Designing an antibody against a TNase-like domain-containing protein

An arginine on a helix is the landmark of this site on the target, a TNase-like domain-containing protein. Just before that helix runs a loop rich in acidic residues and prolines. The binder is an antibody Fv, with heavy and light variable domains. Every structure and every change in binding described here comes from computation, not experiment.

Target sequence: MADVIYGIVTEVIDGDTFKVKVYYQSANNKAKYGDNETVRIANIDAPEIPSAAGLRAKVHLENKLKGRNVRLEIQARDTYGRLVCKVRLA

Starting design: VH: EVKLEESGGGLVQPGGSMKLSCATSGFELSKFFMDWVRQSPEKGLEWVAEILTEFYGSATYYAESVKGRFTISRDDSKRRVYLQMNTLRAEDTGIYYCTGIESKDTYFKYWGQGTLVTVSA VL: DVVMTQTPLSLPVSLGNQASISCRSSQSLLTKNGITYLHWYLQKPGQSPKLLIYKVSNRASGVPDRFSGSGSGTDFTLKISRVEAEDLGVYFCSQALYAPHTFGSGTKLEIK

Predicted structure:
Amino acid sequence: MADVIYGIVTEVIDGDTFKVKVYYQSANNKAKYGDNETVRIANIDAPEIPSAAGLRAKVHLENKLKGRNVRLEIQARDTYGRLVCKVRLA
Amino acid sequence: EVKLEESGGGLVQPGGSMKLSCATSGFELSKFFMDWVRQSPEKGLEWVAEILTEFYGSATYYAESVKGRFTISRDDSKRRVYLQMNTLRAEDTGIYYCTGIESKDTYFKYWGQGTLVTVSA
Amino acid sequence: DVVMTQTPLSLPVSLGNQASISCRSSQSLLTKNGITYLHWYLQKPGQSPKLLIYKVSNRASGVPDRFSGSGSGTDFTLKISRVEAEDLGVYFCSQALYAPHTFGSGTKLEIK
């Protein structure tokens, strides 16, 4: 069963990666997850940022998520320390 | 087997309208930005329009030369991409290719055979 | 828009000889991440374009190693070390760094 945390999106890095401030988690989840996490969206691969397509994807993810409440279903933590998550608006 | 098959081209008078269709199979369309690129002797290969995936709101982009006249759309459940062309001009004449960019990439990965559009008085 | 200029426009070559095609961009394609979004396509006679080389020097799946790409900034080169009959067609460079995507005018490779 995957862990679930909630947070507010503070910064969008690129078309598939963003930062959150975590505001809801259980006591067990607090031992596993920080107050600030970087999230990599599961099963979405955005174009690389300096490219025209990458910048467009980033803008649209910002419009969709920045400043919004999100529910994060955590699938893994990757080798860069990012949470790989299924993401939906809360 | 990957397939993209354009249809709907033909002869049309200036000021006329035409709708192109692209039937796709053999790849996961929902992971692709889909594009139209046209080819003419005068201008060579020219990017025309792009539609992003549903994840990015199916946002659309157009070449300046076609803005306000052309509309790209997609129906992933039917595995189709469309190009509605209005107020056609002679300079819109060419072979129109349905193509796409897997969203993680920046190159046109798959191309259809093309459909000829001729705008002539 | 970024203008992509190819030379020569027509390149007759004998089978087995080397061919070299130049592509020049009107703006530098250098990026801070070190990746250059310069791609090459081949359009064989009667066919649509097909990806040949991506990101300057990476061959697409199924492309023989006699094809190689190089270059940086504004100047890029496609080389074919030993031209075969199946290589004939029109070669296009393309840039994907700046919107909109733009293509070179094409170089028609012809067998002497």

Numbering runs sequentially along each chain, and binder residues are labelled heavy or light. The arginine, target Arg56, starts in a salt bridge with heavy Glu50. Each round makes its replacements on the running best, initially the starting design, and is judged against it.

The first round changes heavy Phe55 to Gln and light Asn33 to Phe. The phenylalanine nestles against target Ile41, Ile44 and Leu61 and makes a backbone hydrogen bond to target Lys64, while the asparagine grazes target Pro50. Predicted binding is far weaker, and the model cannot place the antibody reliably. A polar amide probably suits that greasy patch poorly, though either replacement could be responsible.

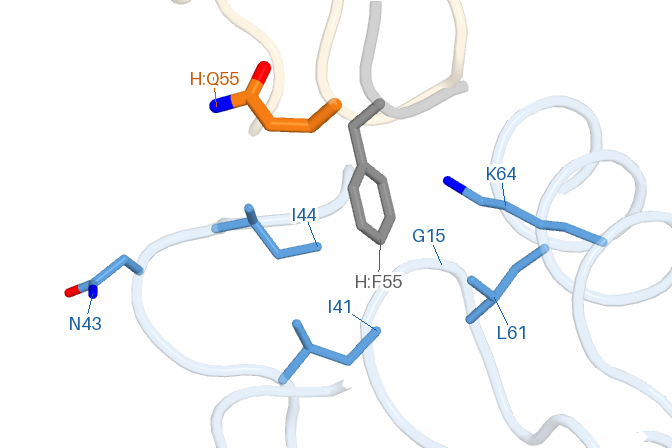
Heavy Phe55 to Gln near target Ile41, Ile44, Leu61 and Lys64, with the old side chain gray, the new one orange and target residues blue. Only one of the repeated predictions is pictured each time, with dashes for its possible hydrogen bonds; some don't hold up in repeat predictions, and the text doesn't count them.

Next come heavy Phe33 to Ile and heavy Ser103 to Gln. The ring rests on target Pro47, and the serine hydrogen-bonds to the backbone of target Asp45. The pair ranks far worse, with no dependable structure. Aromatic faces stack well on proline, so losing one may matter, but the longer glutamine could also crowd the loop.

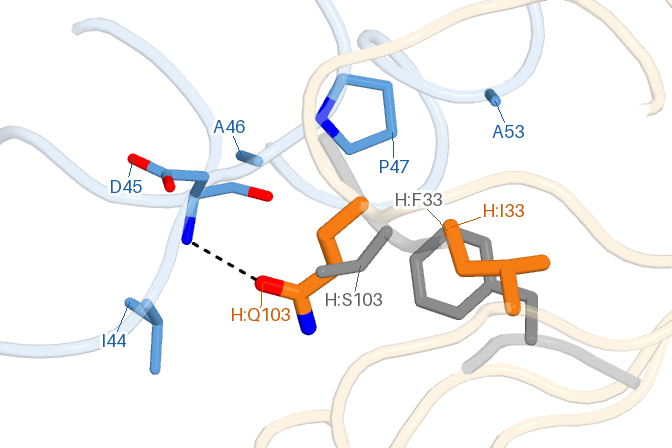
Heavy Phe33 to Ile and heavy Ser103 to Gln, with target Asp45, Pro47 and Ala53.

Heavy Tyr56 to Phe removes just a hydroxyl. The tyrosine hydrogen-bonds to the backbone of target Gly15 and lies against that glycine and target Ala57 and His60. The variant comes out far behind in the prediction, and its placement is uncertain. Since the ring is retained, the hydroxyl's bond is the likely missing piece.

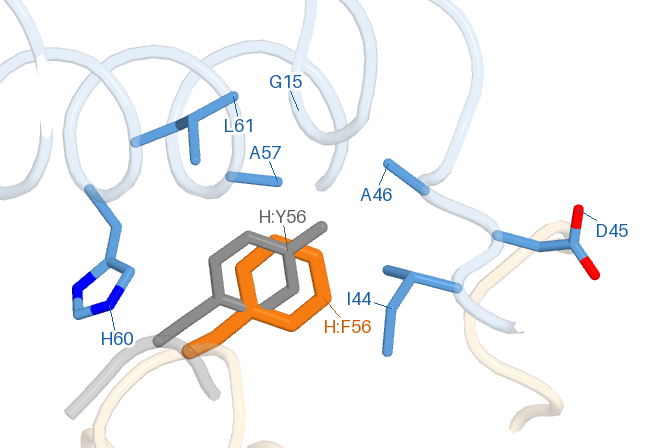
Heavy Tyr56 to Phe among target Gly15, Ala57 and His60.

Light Thr31 to Ala shortens a side chain that leans on target Pro50. This ranks worse. No trustworthy pose emerges, but alanine may be too small to supply the same contact.

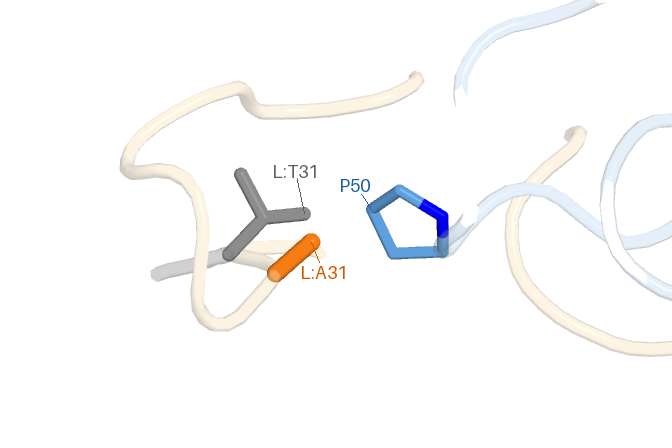
Light Thr31 to Ala beside target Pro50.

The following round pairs light Lys55 to Arg with light Leu97 to Ile. The lysine forms a salt bridge with target Glu48; the leucine touches target Pro50 and shares a backbone hydrogen bond with target Ala52. Predicted binding becomes far weaker, and the arrangement of the complex is unresolved. Both replacements conserve chemical character, so shape may be the issue at one position or both.

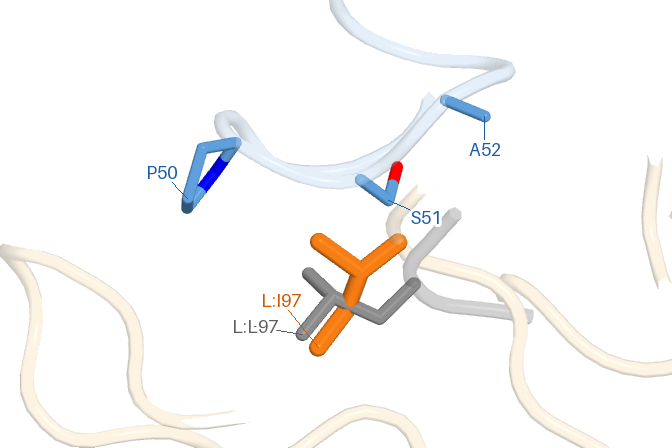
Light Leu97 to Ile near target Pro50, Ser51 and Ala52.

Light Thr31 to Ile puts a larger, fully nonpolar side chain where threonine meets target Pro50. The design comes out behind in the prediction. Isoleucine keeps that contact, and heavy Phe33 picks up target Ala53, so the contacts do not explain the drop. Taken with alanine, the result suggests that threonine's size or hydroxyl is useful.

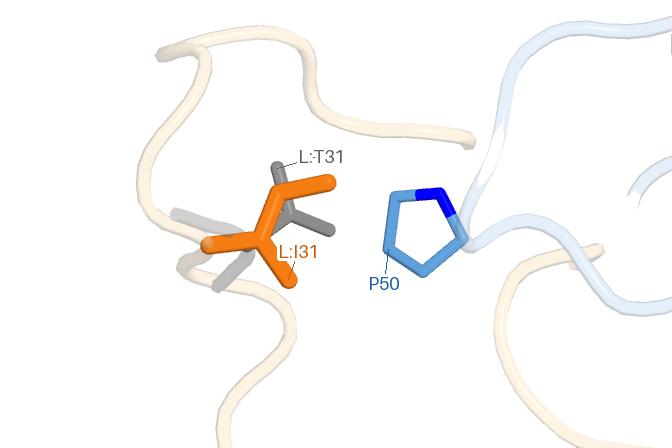
Light Thr31 to Ile next to target Pro50.

Heavy Asp105 to Arg reverses a charge at the fringe of target Pro47, while light Leu97 to Tyr enlarges the residue touching target Pro50 and Ala52. Together they rank worse. Both new residues keep the old contacts, and heavy Phe33 reaches target Ala53, but heavy Ser103 now rests against target Asp45 without its hydrogen bond. These small shifts single out neither replacement.

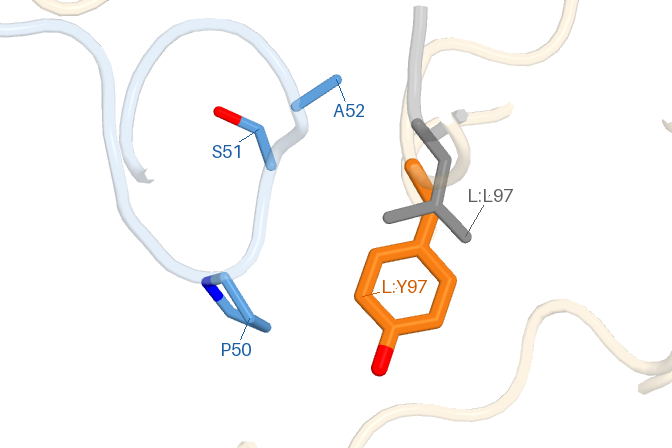
Light Leu97 to Tyr alongside target Pro50, Ser51 and Ala52.

Light Ala99 to Ser adds a hydroxyl to a residue that only brushes target Ala52 and Arg56. Predicted binding is stronger, and this becomes the running best. The serine hydrogen-bonds to target Arg56, heavy Leu52 settles against the same arginine, and heavy Phe33 gains target Ala53. An arginine can donate to several partners, so a small acceptor probably helps hold it without crowding.

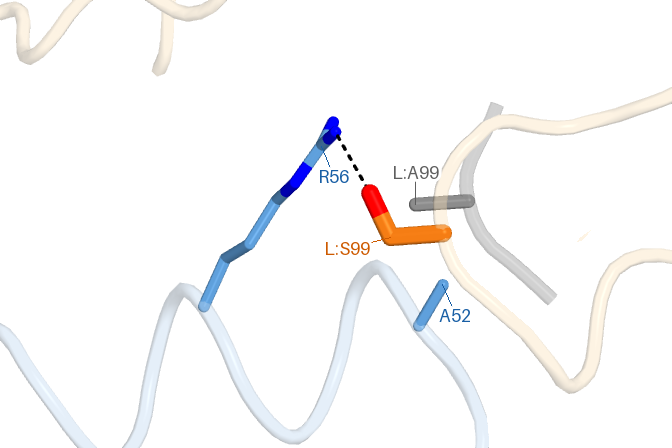
Light Ala99 to Ser with target Ala52 and Arg56.

Heavy Lys104 to Gln takes the charge off a residue lying against target Asp45. It ranks far worse. Glutamine still touches the aspartate, so the contacts alone give no explanation. A positive charge may be valuable near this acidic loop even without a salt bridge.

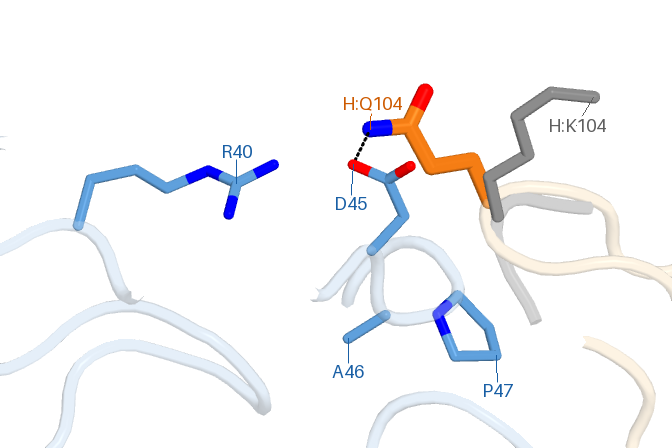
Heavy Lys104 to Gln near target Arg40, Asp45 and Pro47.

Heavy Ile101 to Leu moves a branch point in a residue with no consistent hold on the target. The variant comes out ahead in the prediction and is carried forward. Leucine just reaches target Ala53, and heavy Phe33 extends its contact to target Ala57, although heavy Ser103 loses its bond to target Asp45. The benefit may be indirect, with leucine helping the phenylalanine sit against the helix.

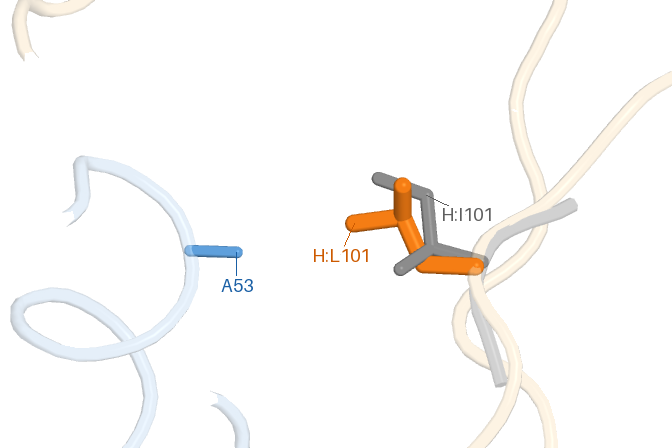
Heavy Ile101 to Leu beside target Ala53.

Heavy Ala59 to Thr is then combined with light Tyr37 to Asn. The alanine sits against target His60; the tyrosine hydrogen-bonds to target Glu48 and covers it along with target Pro50 and Ser51. The combination falls far behind in the prediction and yields no reliable complex. Losing the broad ring is a plausible cause, as is extra bulk beside the histidine.

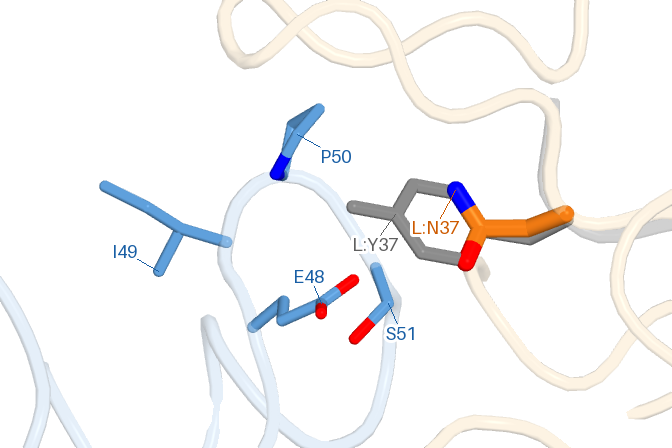
Light Tyr37 to Asn, laid onto the earlier design's pose, with target Glu48, Pro50 and Ser51.

Another round makes heavy Lys31 to Ser and heavy Ala59 to Asn, where the lysine skims target Asn43 and the alanine meets target His60. The result ranks far worse. Asparagine keeps the histidine contact and adds a hydrogen bond, but the serine has no lasting contact, and heavy Phe55 slips off target Lys64. The larger residue may displace its loop, or the lost charge may matter; a new hydrogen bond does not guarantee a gain.

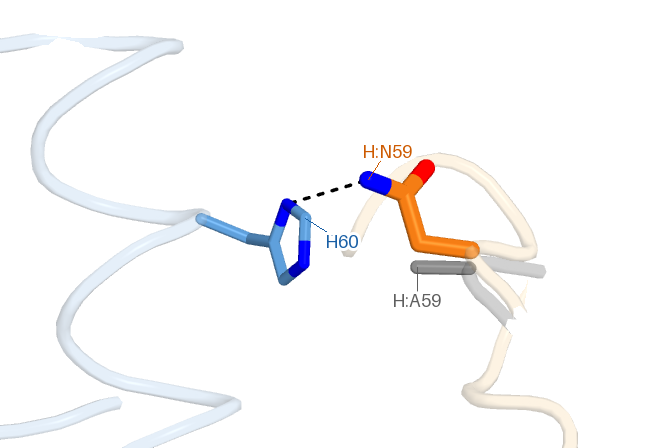
Heavy Ala59 to Asn next to target His60.

Heavy Phe55 to Trp enlarges the ring that, in the running best, lies against target Ile41, Ile44, Leu61 and Lys64. Predicted binding is weaker. Tryptophan touches the same residues, but the backbone hydrogen bond to target Lys64 disappears. The patch seems sized for phenylalanine, with the bigger ring perhaps nudging the backbone away.

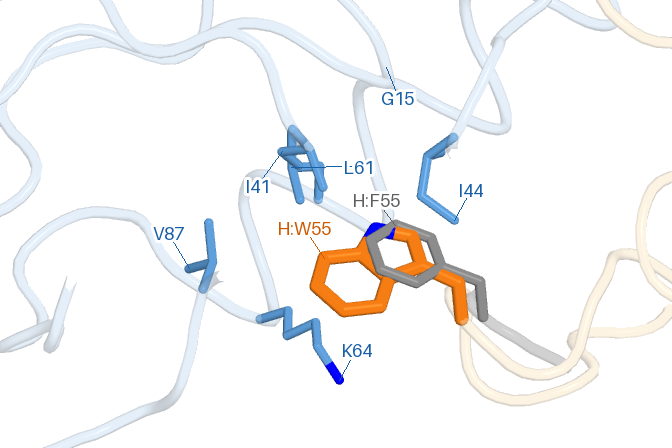
Heavy Phe55 to Trp among target Ile41, Ile44, Leu61 and Lys64.

Heavy Leu101 to Arg introduces a long, charged side chain where leucine just meets target Ala53. It comes out far behind in the prediction. The arginine grazes target Pro47 and Ala53, and heavy Ser103 and Lys104 bond to the backbone of target Asp45. However, heavy Phe33 loses target Ala53 and Ala57, and heavy Trp47 loses a contact with target Arg56. As the leucine result also suggests, a close fit to the helix appears to be worth more than those loop bonds.

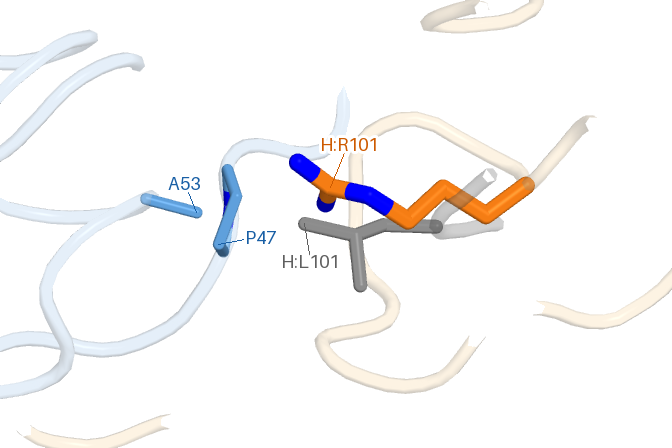
Heavy Leu101 to Arg near target Pro47 and Ala53.

Heavy Tyr56 to Ile removes both the hydroxyl bonded to target Gly15 and the ring against target Ala57 and His60. The design ranks far worse and has no credible pose. Like phenylalanine, isoleucine offers no side-chain hydrogen bond, which again points to the hydroxyl.

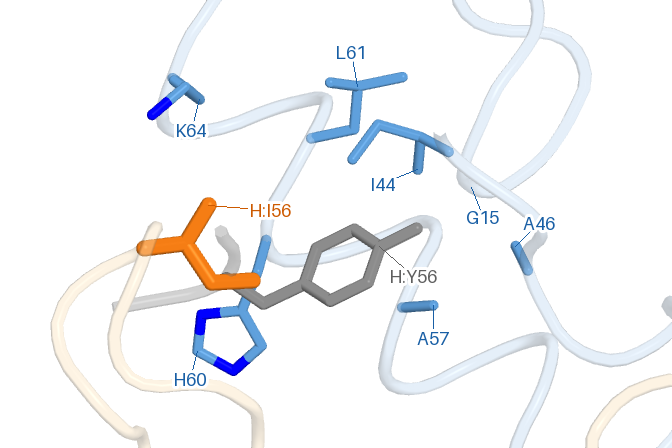
Heavy Tyr56 to Ile, laid onto the earlier design's pose, with target Gly15, Ala57 and His60.

Light Lys55 to His replaces the salt-bridge partner of target Glu48. The prediction is for weaker binding. Histidine makes no stable target contact, and light Tyr37 no longer lies against the glutamate. Shorter and mostly uncharged, histidine probably cannot match lysine's reach or attraction.

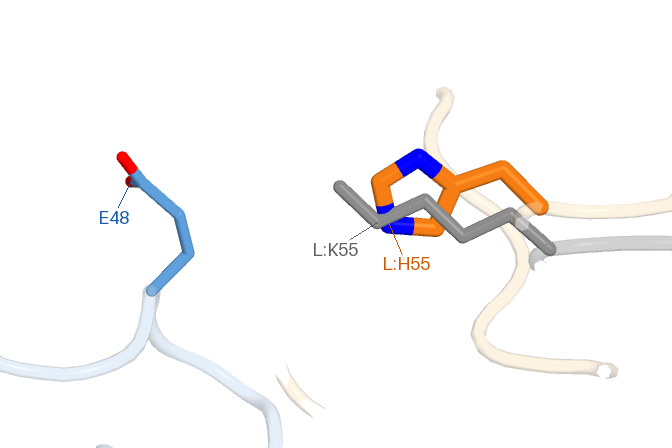
Light Lys55 to His with target Glu48.

Heavy Glu50 to Tyr and light Tyr37 to Val are tried together. The glutamate pairs with target Arg56, and the tyrosine bonds to target Glu48 while covering the neighbouring loop. Predicted binding is far weaker, with no convincing placement. Removing the arginine's countercharge or stripping the ring from the loop could each account for it.

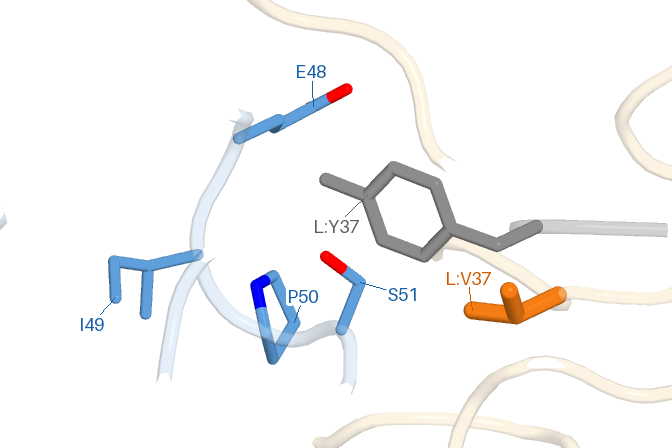
Light Tyr37 to Val near target Glu48, Pro50 and Ser51.

Light Tyr37 to Phe removes the hydroxyl that bonds to target Glu48, and light Ala96 to Ser adds one to a residue sharing a backbone hydrogen bond with target Ala52. The pair ranks better and becomes the running best. Phenylalanine stays against target Glu48 and Ser51 but leaves target Pro50, and serine preserves the backbone bond. Heavy Lys104 trades its contact with target Asp45 for a backbone bond to target Glu48, heavy Thr106 meets target Pro47, and the light Lys55 salt bridge is lost. The loop apparently finds a different fit in which a ring suffices at light position 37, though neither replacement can take the credit alone.

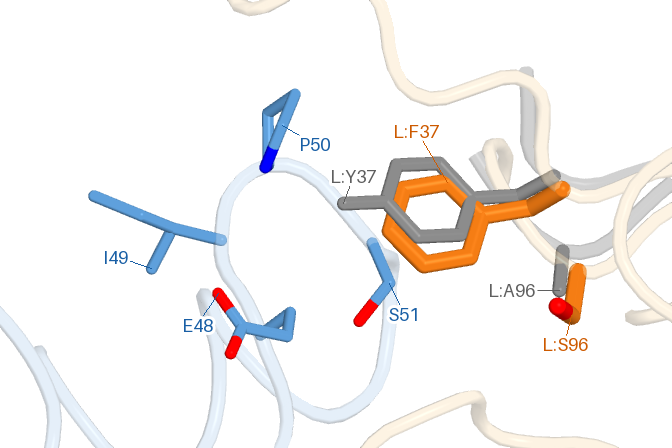
Light Tyr37 to Phe and light Ala96 to Ser, with target Glu48, Pro50 and Ser51.

That design is the overall best, carrying heavy Ile101 to Leu, light Tyr37 to Phe, light Ala96 to Ser and light Ala99 to Ser. It ranks far better than the start, and its interface is predicted with confidence.

Final design: VH: EVKLEESGGGLVQPGGSMKLSCATSGFELSKFFMDWVRQSPEKGLEWVAEILTEFYGSATYYAESVKGRFTISRDDSKRRVYLQMNTLRAEDTGIYYCTGLESKDTYFKYWGQGTLVTVSA VL: DVVMTQTPLSLPVSLGNQASISCRSSQSLLTKNGITFLHWYLQKPGQSPKLLIYKVSNRASGVPDRFSGSGSGTDFTLKISRVEAEDLGVYFCSQSLYSPHTFGSGTKLEIK

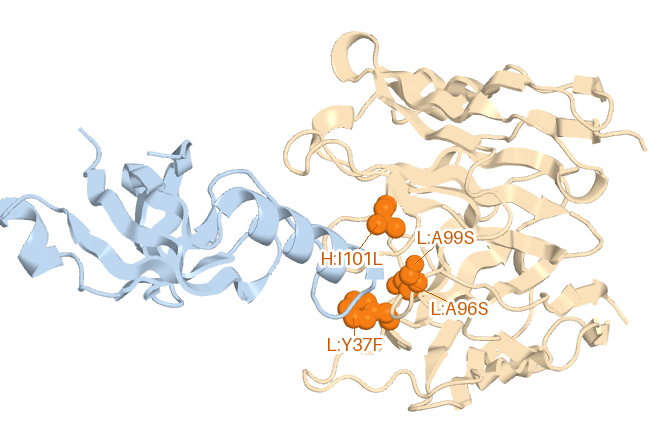
The whole final complex, with the target pale blue, the binder pale orange and side chains that differ from the start as orange spheres.

For this target, the predictions favor surrounding Arg56 with complementary partners: the charge of heavy Glu50, the hydroxyl of light Ser99, and the surfaces of heavy Leu52 and Tyr61. They favor phenylalanine at heavy 55 for the hydrophobic patch, tyrosine at heavy 56 for the backbone of target Gly15, and leucine at heavy 101, with heavy Phe33 spanning target Pro47 and the helix. Along the acidic loop, they favor lysine at heavy 104 and light 55, threonine at light 31 and an aromatic ring at light 37, while light Ser96 and Leu97 hold the backbone of target Ala52. The evidence for heavy Phe33 and Glu50 and for light 37, 96 and 97 rests on contacts and paired replacements, so it is less firm.

The changes to avoid, by these predictions, are removing the hydroxyl of heavy Tyr56 or the charge of heavy Lys104, enlarging heavy Phe55, putting arginine at heavy 101 and, more tentatively, adding bulk at heavy Ala59. What they reward are small adjustments that leave these supports in place.